# Design review: a nanobody against a FabA/FabZ dehydratase

The target is the β-hydroxyacyl-(acyl-carrier-protein) dehydratase, FabA/FabZ, from Desulfuromonas, possibly a single domain of it: MTSPVRNEILHSSCTDLRIEQDTAEQSFVLSEAFIGFSGHFPGYPIVPGVIQVLMAQIVAEQAGLVSQSPQAMQRAKFHRQLRPQERIVVRCTAKTVRGKSVIDAALLVDDELASTFWLTLA

The starting binder is a 114-residue nanobody (VHH): QVQLVESGGGLVQAGGSLRLSCAASGSISDALMEGWYRQAPGKQRELVAAILLENMLFYADSVKGRFTLSRDNAKNTVYLQMNSLKPEDTAVYYCNVGLARDYWGQGTQVTVSS

Predicted starting complex, target first:
Amino acid sequence: MTSPVRNEILHSSCTDLRIEQDTAEQSFVLSEAFIGFSGHFPGYPIVPGVIQVLMAQIVAEQAGLVSQSPQAMQRAKFHRQLRPQERIVVRCTAKTVRGKSVIDAALLVDDELASTFWLTLA
Amino acid sequence: QVQLVESGGGLVQAGGSLRLSCAASGSISDALMEGWYRQAPGKQRELVAAILLENMLFYADSVKGRFTLSRDNAKNTVYLQMNSLKPEDTAVYYCNVGLARDYWGQGTQVTVSS
Repeated sequence: MTSPVRNEILHSSCTDLRIEQDTAEQSFVLSEAFIGFSGHFPGYPIVPGVIQVLMAQIVAEQAGLVSQSPQAMQRAKFHRQLRPQERIVVRCTAKTVRGKSVIDAALLVDDELASTFWLTLA
Repeated sequence: QVQLVESGGGLVQAGGSLRLSCAASGSISDALMEGWYRQAPGKQRELVAAILLENMLFYADSVKGRFTLSRDNAKNTVYLQMNSLKPEDTAVYYCNVGLARDYWGQGTQVTVSS
């Protein structure tokens, strides 16, 4: 069952999902009316970190990079805020680190890194 | 409409423990995030620990292994167990439940003396 927030993200895609080997990419533009901005912040909407994680989870799931939902987030770095109307590229790479499956997620605007984190399977 | 009530803060010596509670007064079944932020004087508010997207756990590096987040669904309450406390953990701790709207508690002070 898909939540309203997940559906709004899916309808905000502006490219098809692109898959090459273990890497998937898709771009999104979130409108100023996106329900995930509520409370962040009056007069200056920003994309909350949990929404960035959800965007990466959506791309990884749609690309078949995971067989089950991730159970933890690690190594999160948020380098800049993400704003409404920015074209956000979500890139997910499946890899193995010390015998564990990892989704290495990156969100980019204008080819500059905005955030990175790992999603791990339990 | 959801209201959050924090409790469990206080003054503790370094090495001690505290357990913070956040009781919600309404349904939070649609929450994308349930967790704790903290803000020390002169610093920006930082995320300490959270349950993301139903079951994904996050802990800030500074608290991993010392803090444990848990939920009691019957009491509609989220707990933060804080062990091996350090003076650097001194801050106001805020409960946050995030969905289409953010709900915040009023904050509870944690002070760790050396």

The site includes a hydrophobic patch formed by the target's helical Val50, Val53 and Leu54, together with Met73 on a strand. In the starting design, binder Leu32 in CDR1 and Leu52, Leu53, Met56 and Phe58 in CDR2 cover this patch, while binder Leu57 makes backbone hydrogen bonds with target Gln71 and Met73. CDR3 reaches a target loop carrying Ser38 and His40.

Numbering runs sequentially along each chain and follows no antibody scheme. All structures and changes in binding described here are predictions, and none has been measured. Each variant is built on the current lead, the best design up to that point, and compared with it.

## CDR1 and CDR2 at the target's N-terminus and helix

Changing binder glutamate 54 to glutamine gives a variant that is predicted to bind better, and it becomes the current lead. The glutamate has no consistent partner, and the glutamine only grazes target Met1. Removing a charge beside a hydrophobic patch may help, but so faint a contact explains little.

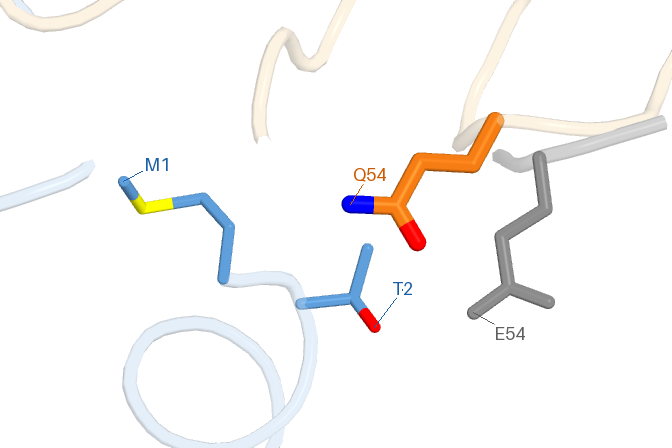
Binder glutamate 54 to glutamine is shown near target Met1 and Thr2, with the old side chain gray, the new one orange and the target's residues blue. Each close-up shows one of several predicted models, with close polar atoms joined by dashes; the description keeps to bonds found in a majority of the models.

With binder leucine 32 changed to isoleucine and leucine 52 to alanine, the nanobody is predicted to bind far worse. In the lead both leucines rest against target Val50, and Leu52 also meets target Met73. The variant cannot be placed reliably. Alanine removes much of a hydrophobic side chain and isoleucine moves a branch toward the backbone, so either could be responsible, and neither is kept.

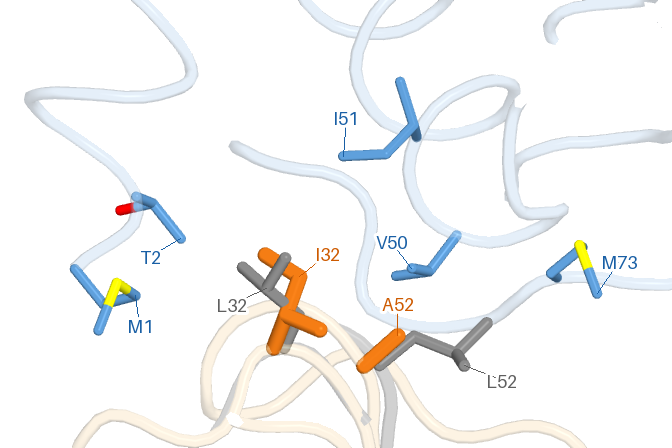
Binder leucine 32 to isoleucine and leucine 52 to alanine are laid onto the earlier design's pose, near target Val50, Ile51 and Met73.

## CDR3 and the loop at Ser38 and His40

A variant taking binder aspartate 102 to serine is predicted to bind worse, so the aspartate stays. Aspartate lies against target His40 and hydrogen-bonds to it, whereas serine only brushes target Ser38. Serine is probably too short to keep the histidine contact.

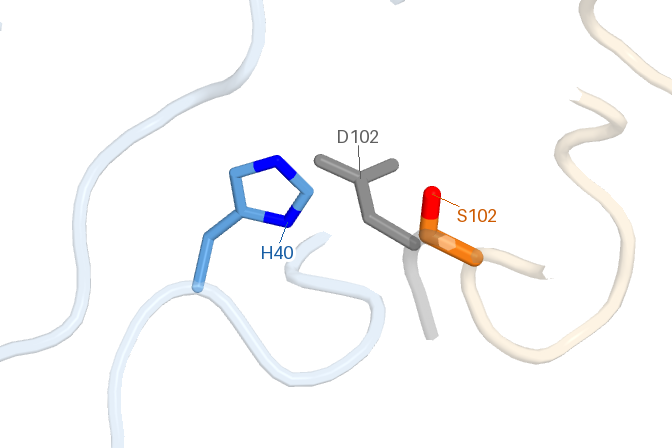
Binder aspartate 102 to serine is shown with target His40.

Changing binder arginine 101 to leucine leaves predicted binding about the same, and the lead keeps its arginine. Both side chains skim target Ser38, and leucine also skims Gly39. The positive charge appears to contribute little at this marginal position.

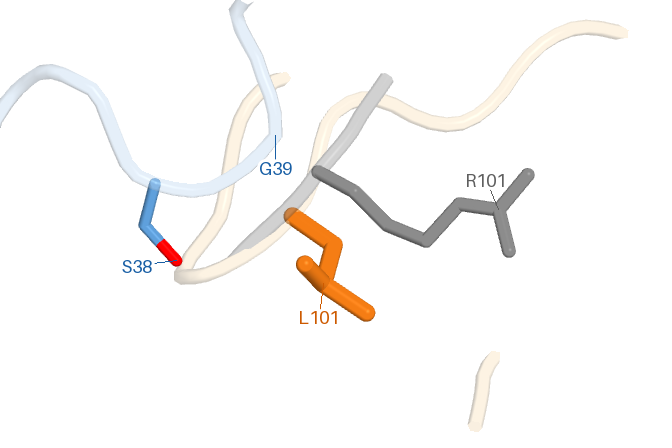
Binder arginine 101 to leucine appears beside target Ser38 and Gly39.

## The patch around Val50 and Met73

The variant combining binder aspartate 30 to tyrosine with leucine 32 to phenylalanine is predicted to bind far worse and is set aside. In the lead, Asp30 lightly touches target Met1 and Leu32 sits against target Val50. With both rings in CDR1, no dependable binding arrangement emerges. Crowding is plausible, though it cannot be assigned to either change.

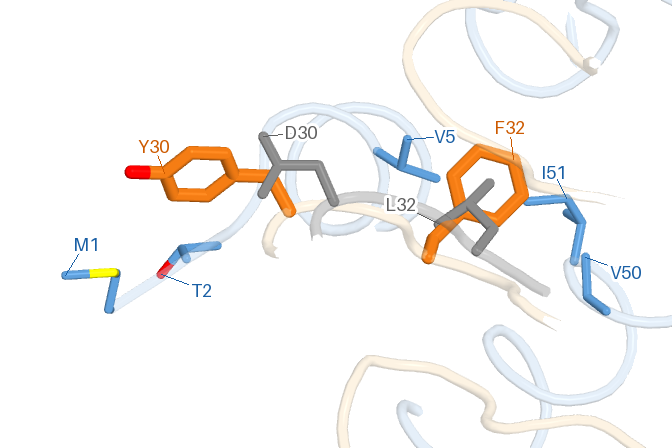
Binder aspartate 30 to tyrosine and leucine 32 to phenylalanine are shown with target Met1, Thr2, Val5, Val50 and Ile51.

Pairing binder leucine 32 to phenylalanine with phenylalanine 58 to threonine gives a design predicted to bind far worse, and the lead stands. The original residues cover target Val50 and Met73 respectively, while the variant's position is too uncertain to read contacts from. Phe32 is common to this variant and the previous one, which makes it suspect, but trading the ring at 58 for a small polar group could suffice.

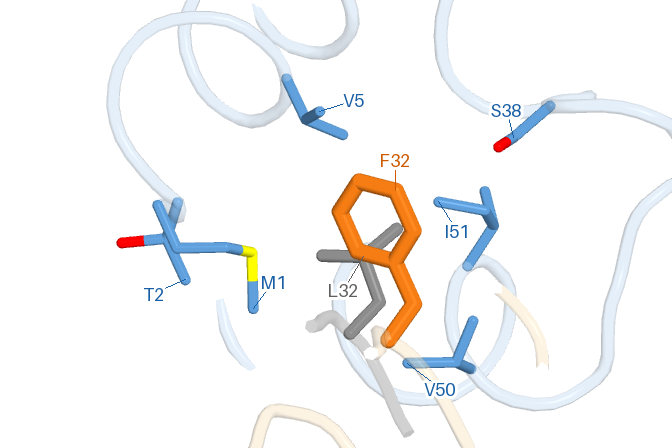
Binder leucine 32 to phenylalanine is shown among target residues including Val5, Ser38, Val50 and Ile51.

When binder phenylalanine 58 is changed to methionine alone, the nanobody is predicted to bind far worse, and the change is dropped. The ring's contact with target Met73 gives way to a complex that cannot be modelled with confidence. Since methionine is also hydrophobic, the position probably needs something more specific, such as a flat aromatic face against the target's sulfur-bearing side chain.

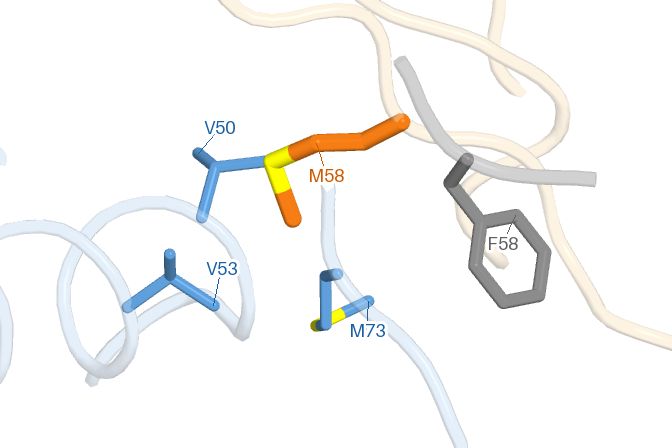
Binder phenylalanine 58 to methionine appears with target Val50, Val53 and Met73.

The variant with binder leucine 53 changed to glycine is predicted to bind far worse and is not retained. Leucine spans target Val50, Val53 and Leu54, and without it the binder finds no convincing placement. Glycine likely uncovers the helix surface and may also loosen CDR2.

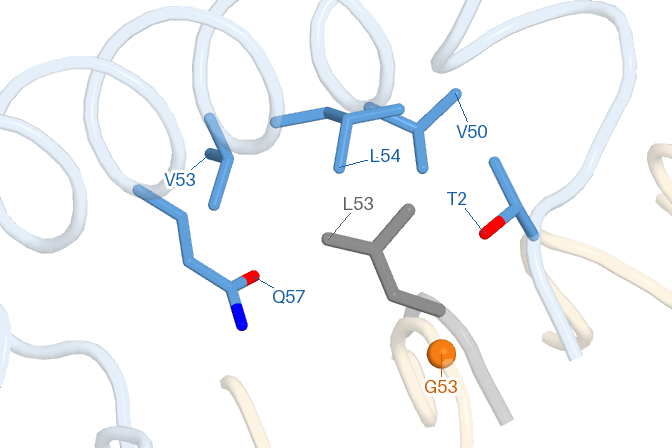
Binder leucine 53 to glycine is shown with target Thr2, Val50, Val53, Leu54 and Gln57.

## CDR2 between the strand and the helix

With binder methionine 56 changed to isoleucine, the design is predicted to bind better, and Ile56 joins Gln54 in the current lead. Methionine reaches target Val53, Gln71, Ala72, Met73 and Leu119, while isoleucine concentrates on Pro70, Ala72 and Met73. Next door, binder Asn55 gains a hydrogen bond to the backbone of target Pro70. The stiffer, β-branched side chain may settle the loop against the strand, making up for its shorter reach.

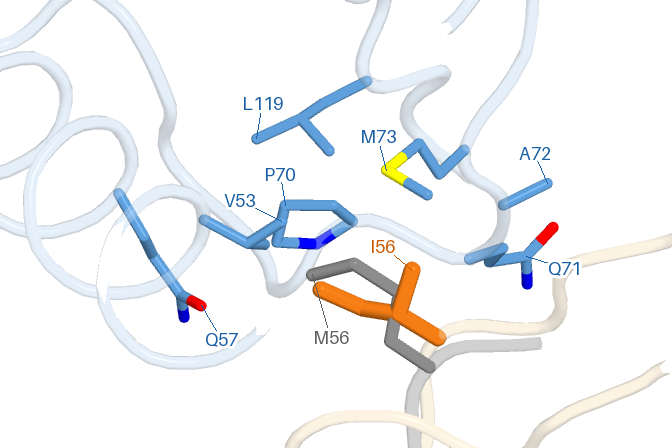
Binder methionine 56 to isoleucine is shown with target Val53, Pro70 through Met73, and Leu119.

Changing binder leucine 52 to tyrosine produces a variant predicted to bind far worse, so leucine remains. Tyrosine keeps the contacts with target Val50 and Met73 and adds Gly49 and Val53. However, binder Leu32 loses target Val50, and binder Leu53 loses target Val53. The ring seems to win its surface at its neighbours' expense.

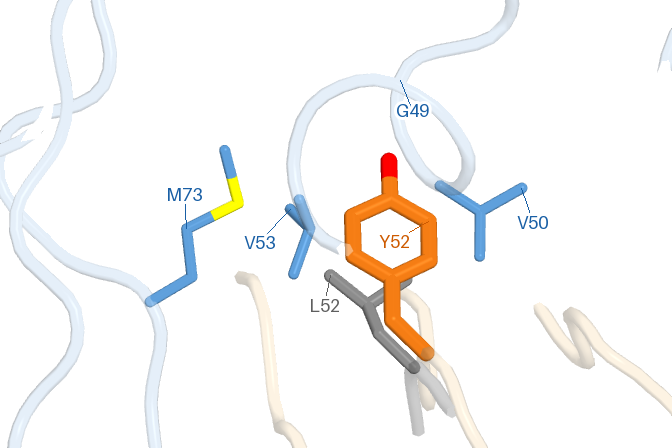
Binder leucine 52 to tyrosine appears among target Gly49, Val50, Val53 and Met73.

A variant taking binder leucine 52 to phenylalanine is predicted to bind far worse and is also discarded. The ring retains target Val50 and Met73 and again takes over target Val53 from binder Leu53. New contacts, from binder Leu32 to target Val5 and from binder Leu99 to target Gly36 and Pro48, do not compensate. Because phenylalanine lacks tyrosine's hydroxyl, ring bulk is the likelier problem in both.

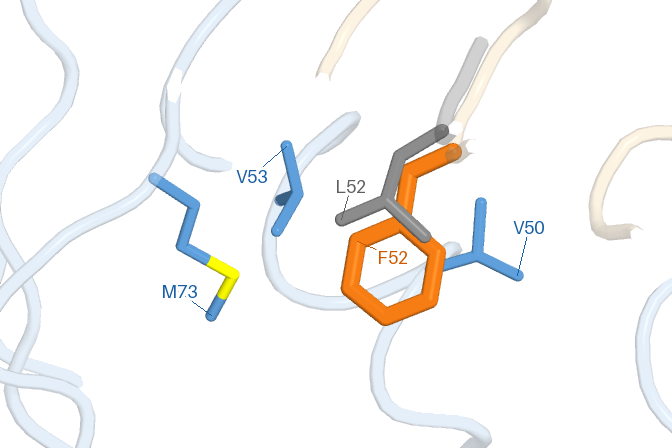
Binder leucine 52 to phenylalanine is shown with target Val50, Val53 and Met73.

Binder leucine 53 to glycine, now made on the lead carrying Ile56, yields a design predicted to bind far worse. The leucine's contacts with target Val50, Val53 and Leu54 again give way to an uncertain placement, and the lead is unchanged. The fit at the strand apparently cannot substitute for covering the helix.

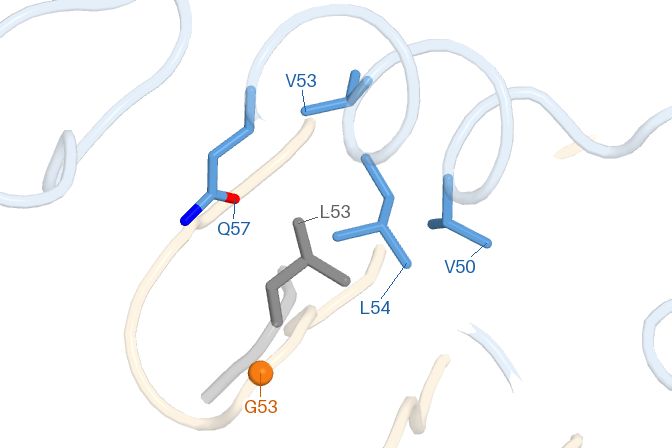
Binder leucine 53 to glycine appears opposite target Val50, Val53, Leu54 and Gln57.

With binder leucine 52 changed to tyrosine and arginine 101 to lysine, the nanobody is predicted to bind worse, and neither change carries forward. Tyrosine again adds target Val53 to Val50 and Met73, while binder Leu53 loses that contact. Lysine, like arginine, only grazes target Ser38. Elsewhere, binder Leu32 gains target Val5 and binder Asp102 gains target Gly39. The penalty is smaller than with tyrosine alone, but lysine's own contact does not explain why.

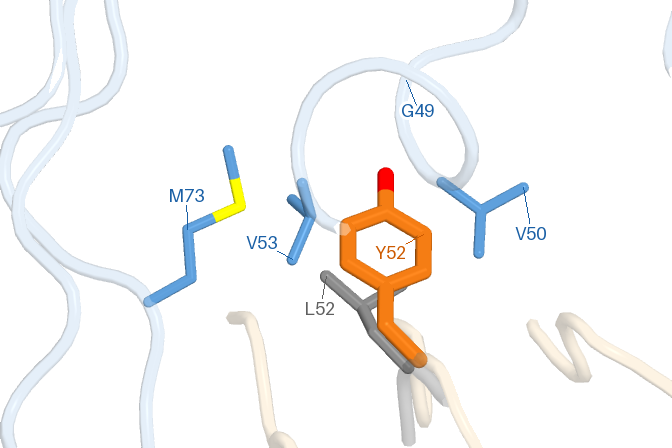
Binder leucine 52 to tyrosine is shown against target Gly49, Val50, Val53 and Met73.

## The His40 loop and the strand edge

Changing binder aspartate 102 to arginine leaves predicted binding essentially level, so the lead retains aspartate. Despite their opposite charges, both residues lie against target His40 and hydrogen-bond to it. Histidine can donate or accept a hydrogen bond, and together with the serine result this suggests that reaching it with a polar group matters more than charge.

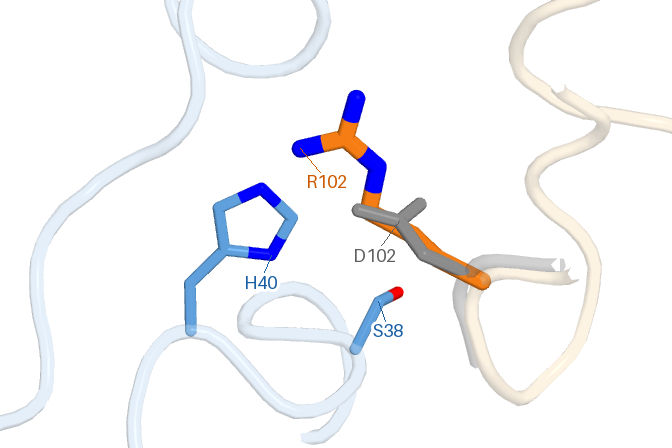
Binder aspartate 102 to arginine appears beside target Ser38 and His40.

The variant combining binder phenylalanine 58 to tyrosine with alanine 100 to asparagine is predicted to bind better, and both changes enter the current lead. Tyrosine preserves the aromatic contact with target Met73, consistent with the preference inferred from methionine at this position. Asparagine, like the alanine it replaces, only brushes target Ser38. These unchanged contacts do not explain the gain, and neither change can be credited alone.

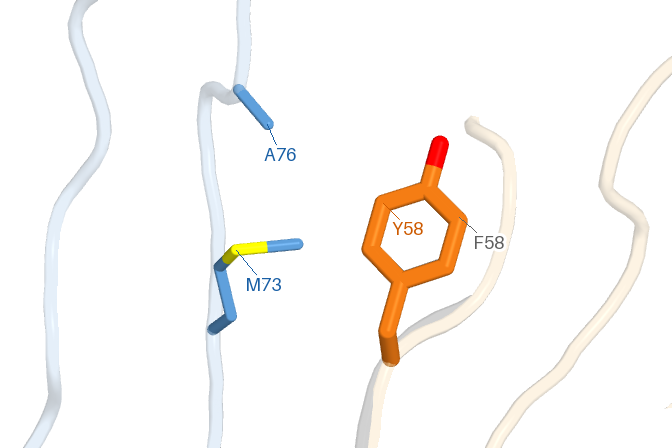
Binder phenylalanine 58 to tyrosine is shown with target Met73 and Ala76.

Changing binder leucine 57 to isoleucine and aspartate 102 to methionine gives a design predicted to bind far worse, and the lead holds. Isoleucine keeps the backbone hydrogen bonds with target Gln71 and Met73. Methionine loses target His40 and merely skims Ser38, and the binder shifts on the target. Losing the histidine fits the serine result, but branching at 57 may also contribute.

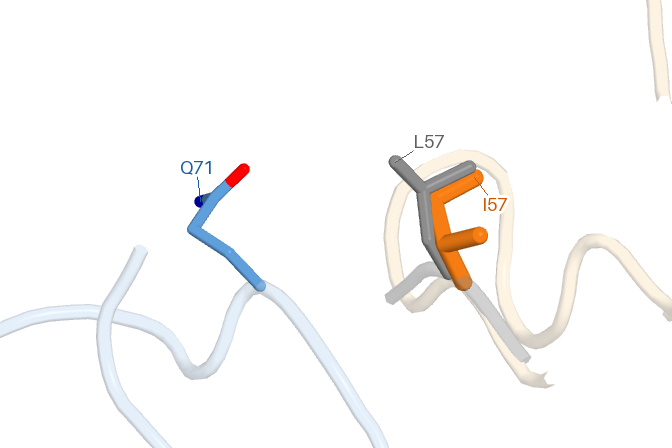
Binder leucine 57 to isoleucine appears beside target Gln71.

## The whole interface

The best design overall is: QVQLVESGGGLVQAGGSLRLSCAASGSISDALMEGWYRQAPGKQRELVAAILLQNILYYADSVKGRFTLSRDNAKNTVYLQMNSLKPEDTAVYYCNVGLNRDYWGQGTQVTVSS

It carries glutamate 54 to glutamine, methionine 56 to isoleucine, phenylalanine 58 to tyrosine and alanine 100 to asparagine. It is predicted to bind far better than the starting nanobody, and its interface is modelled with confidence. Alongside the helix, strand and His40 contacts, binder Asp30 hydrogen-bonds to the backbone of target Met1, and binder Leu32 meets target Thr2 as well as Val50.

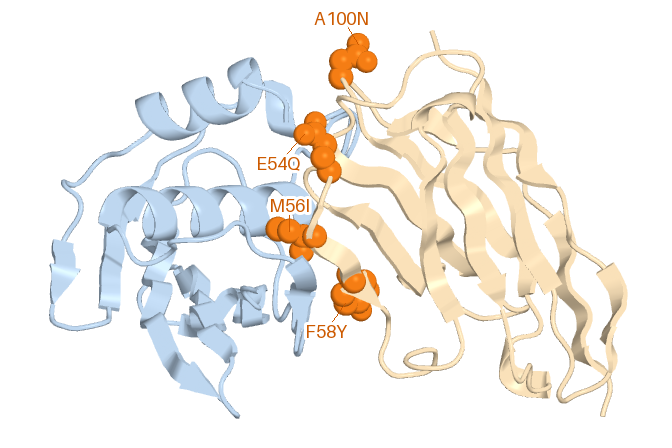
The whole final complex shows the target in pale blue and the binder in pale orange, with side chains that differ from the start as orange spheres.

The predictions favor a binder whose CDR2 fits closely over the target's hydrophobic patch. That means leucines at binder positions 52 and 53 against the helix, isoleucine at 56 beside the strand, and an aromatic ring at 58 on target Met73. Backbone pairing through binder residue 57 and the hydrogen bond from Asn55 accompany this fit. Leucine is the safest choice at binder position 32, although its replacements appear only alongside other changes. Binder position 102 favors a polar side chain that reaches target His40, with either charge accepted. At the binder's margins, glutamine is preferred to glutamate at 54, and 101 tolerates losing its charge.

The changes to avoid in the binder are aromatic rings at 52, removal of the side chain at 53, loss of the ring at 58, and residues at 102 that give up the hydrogen bond to target His40.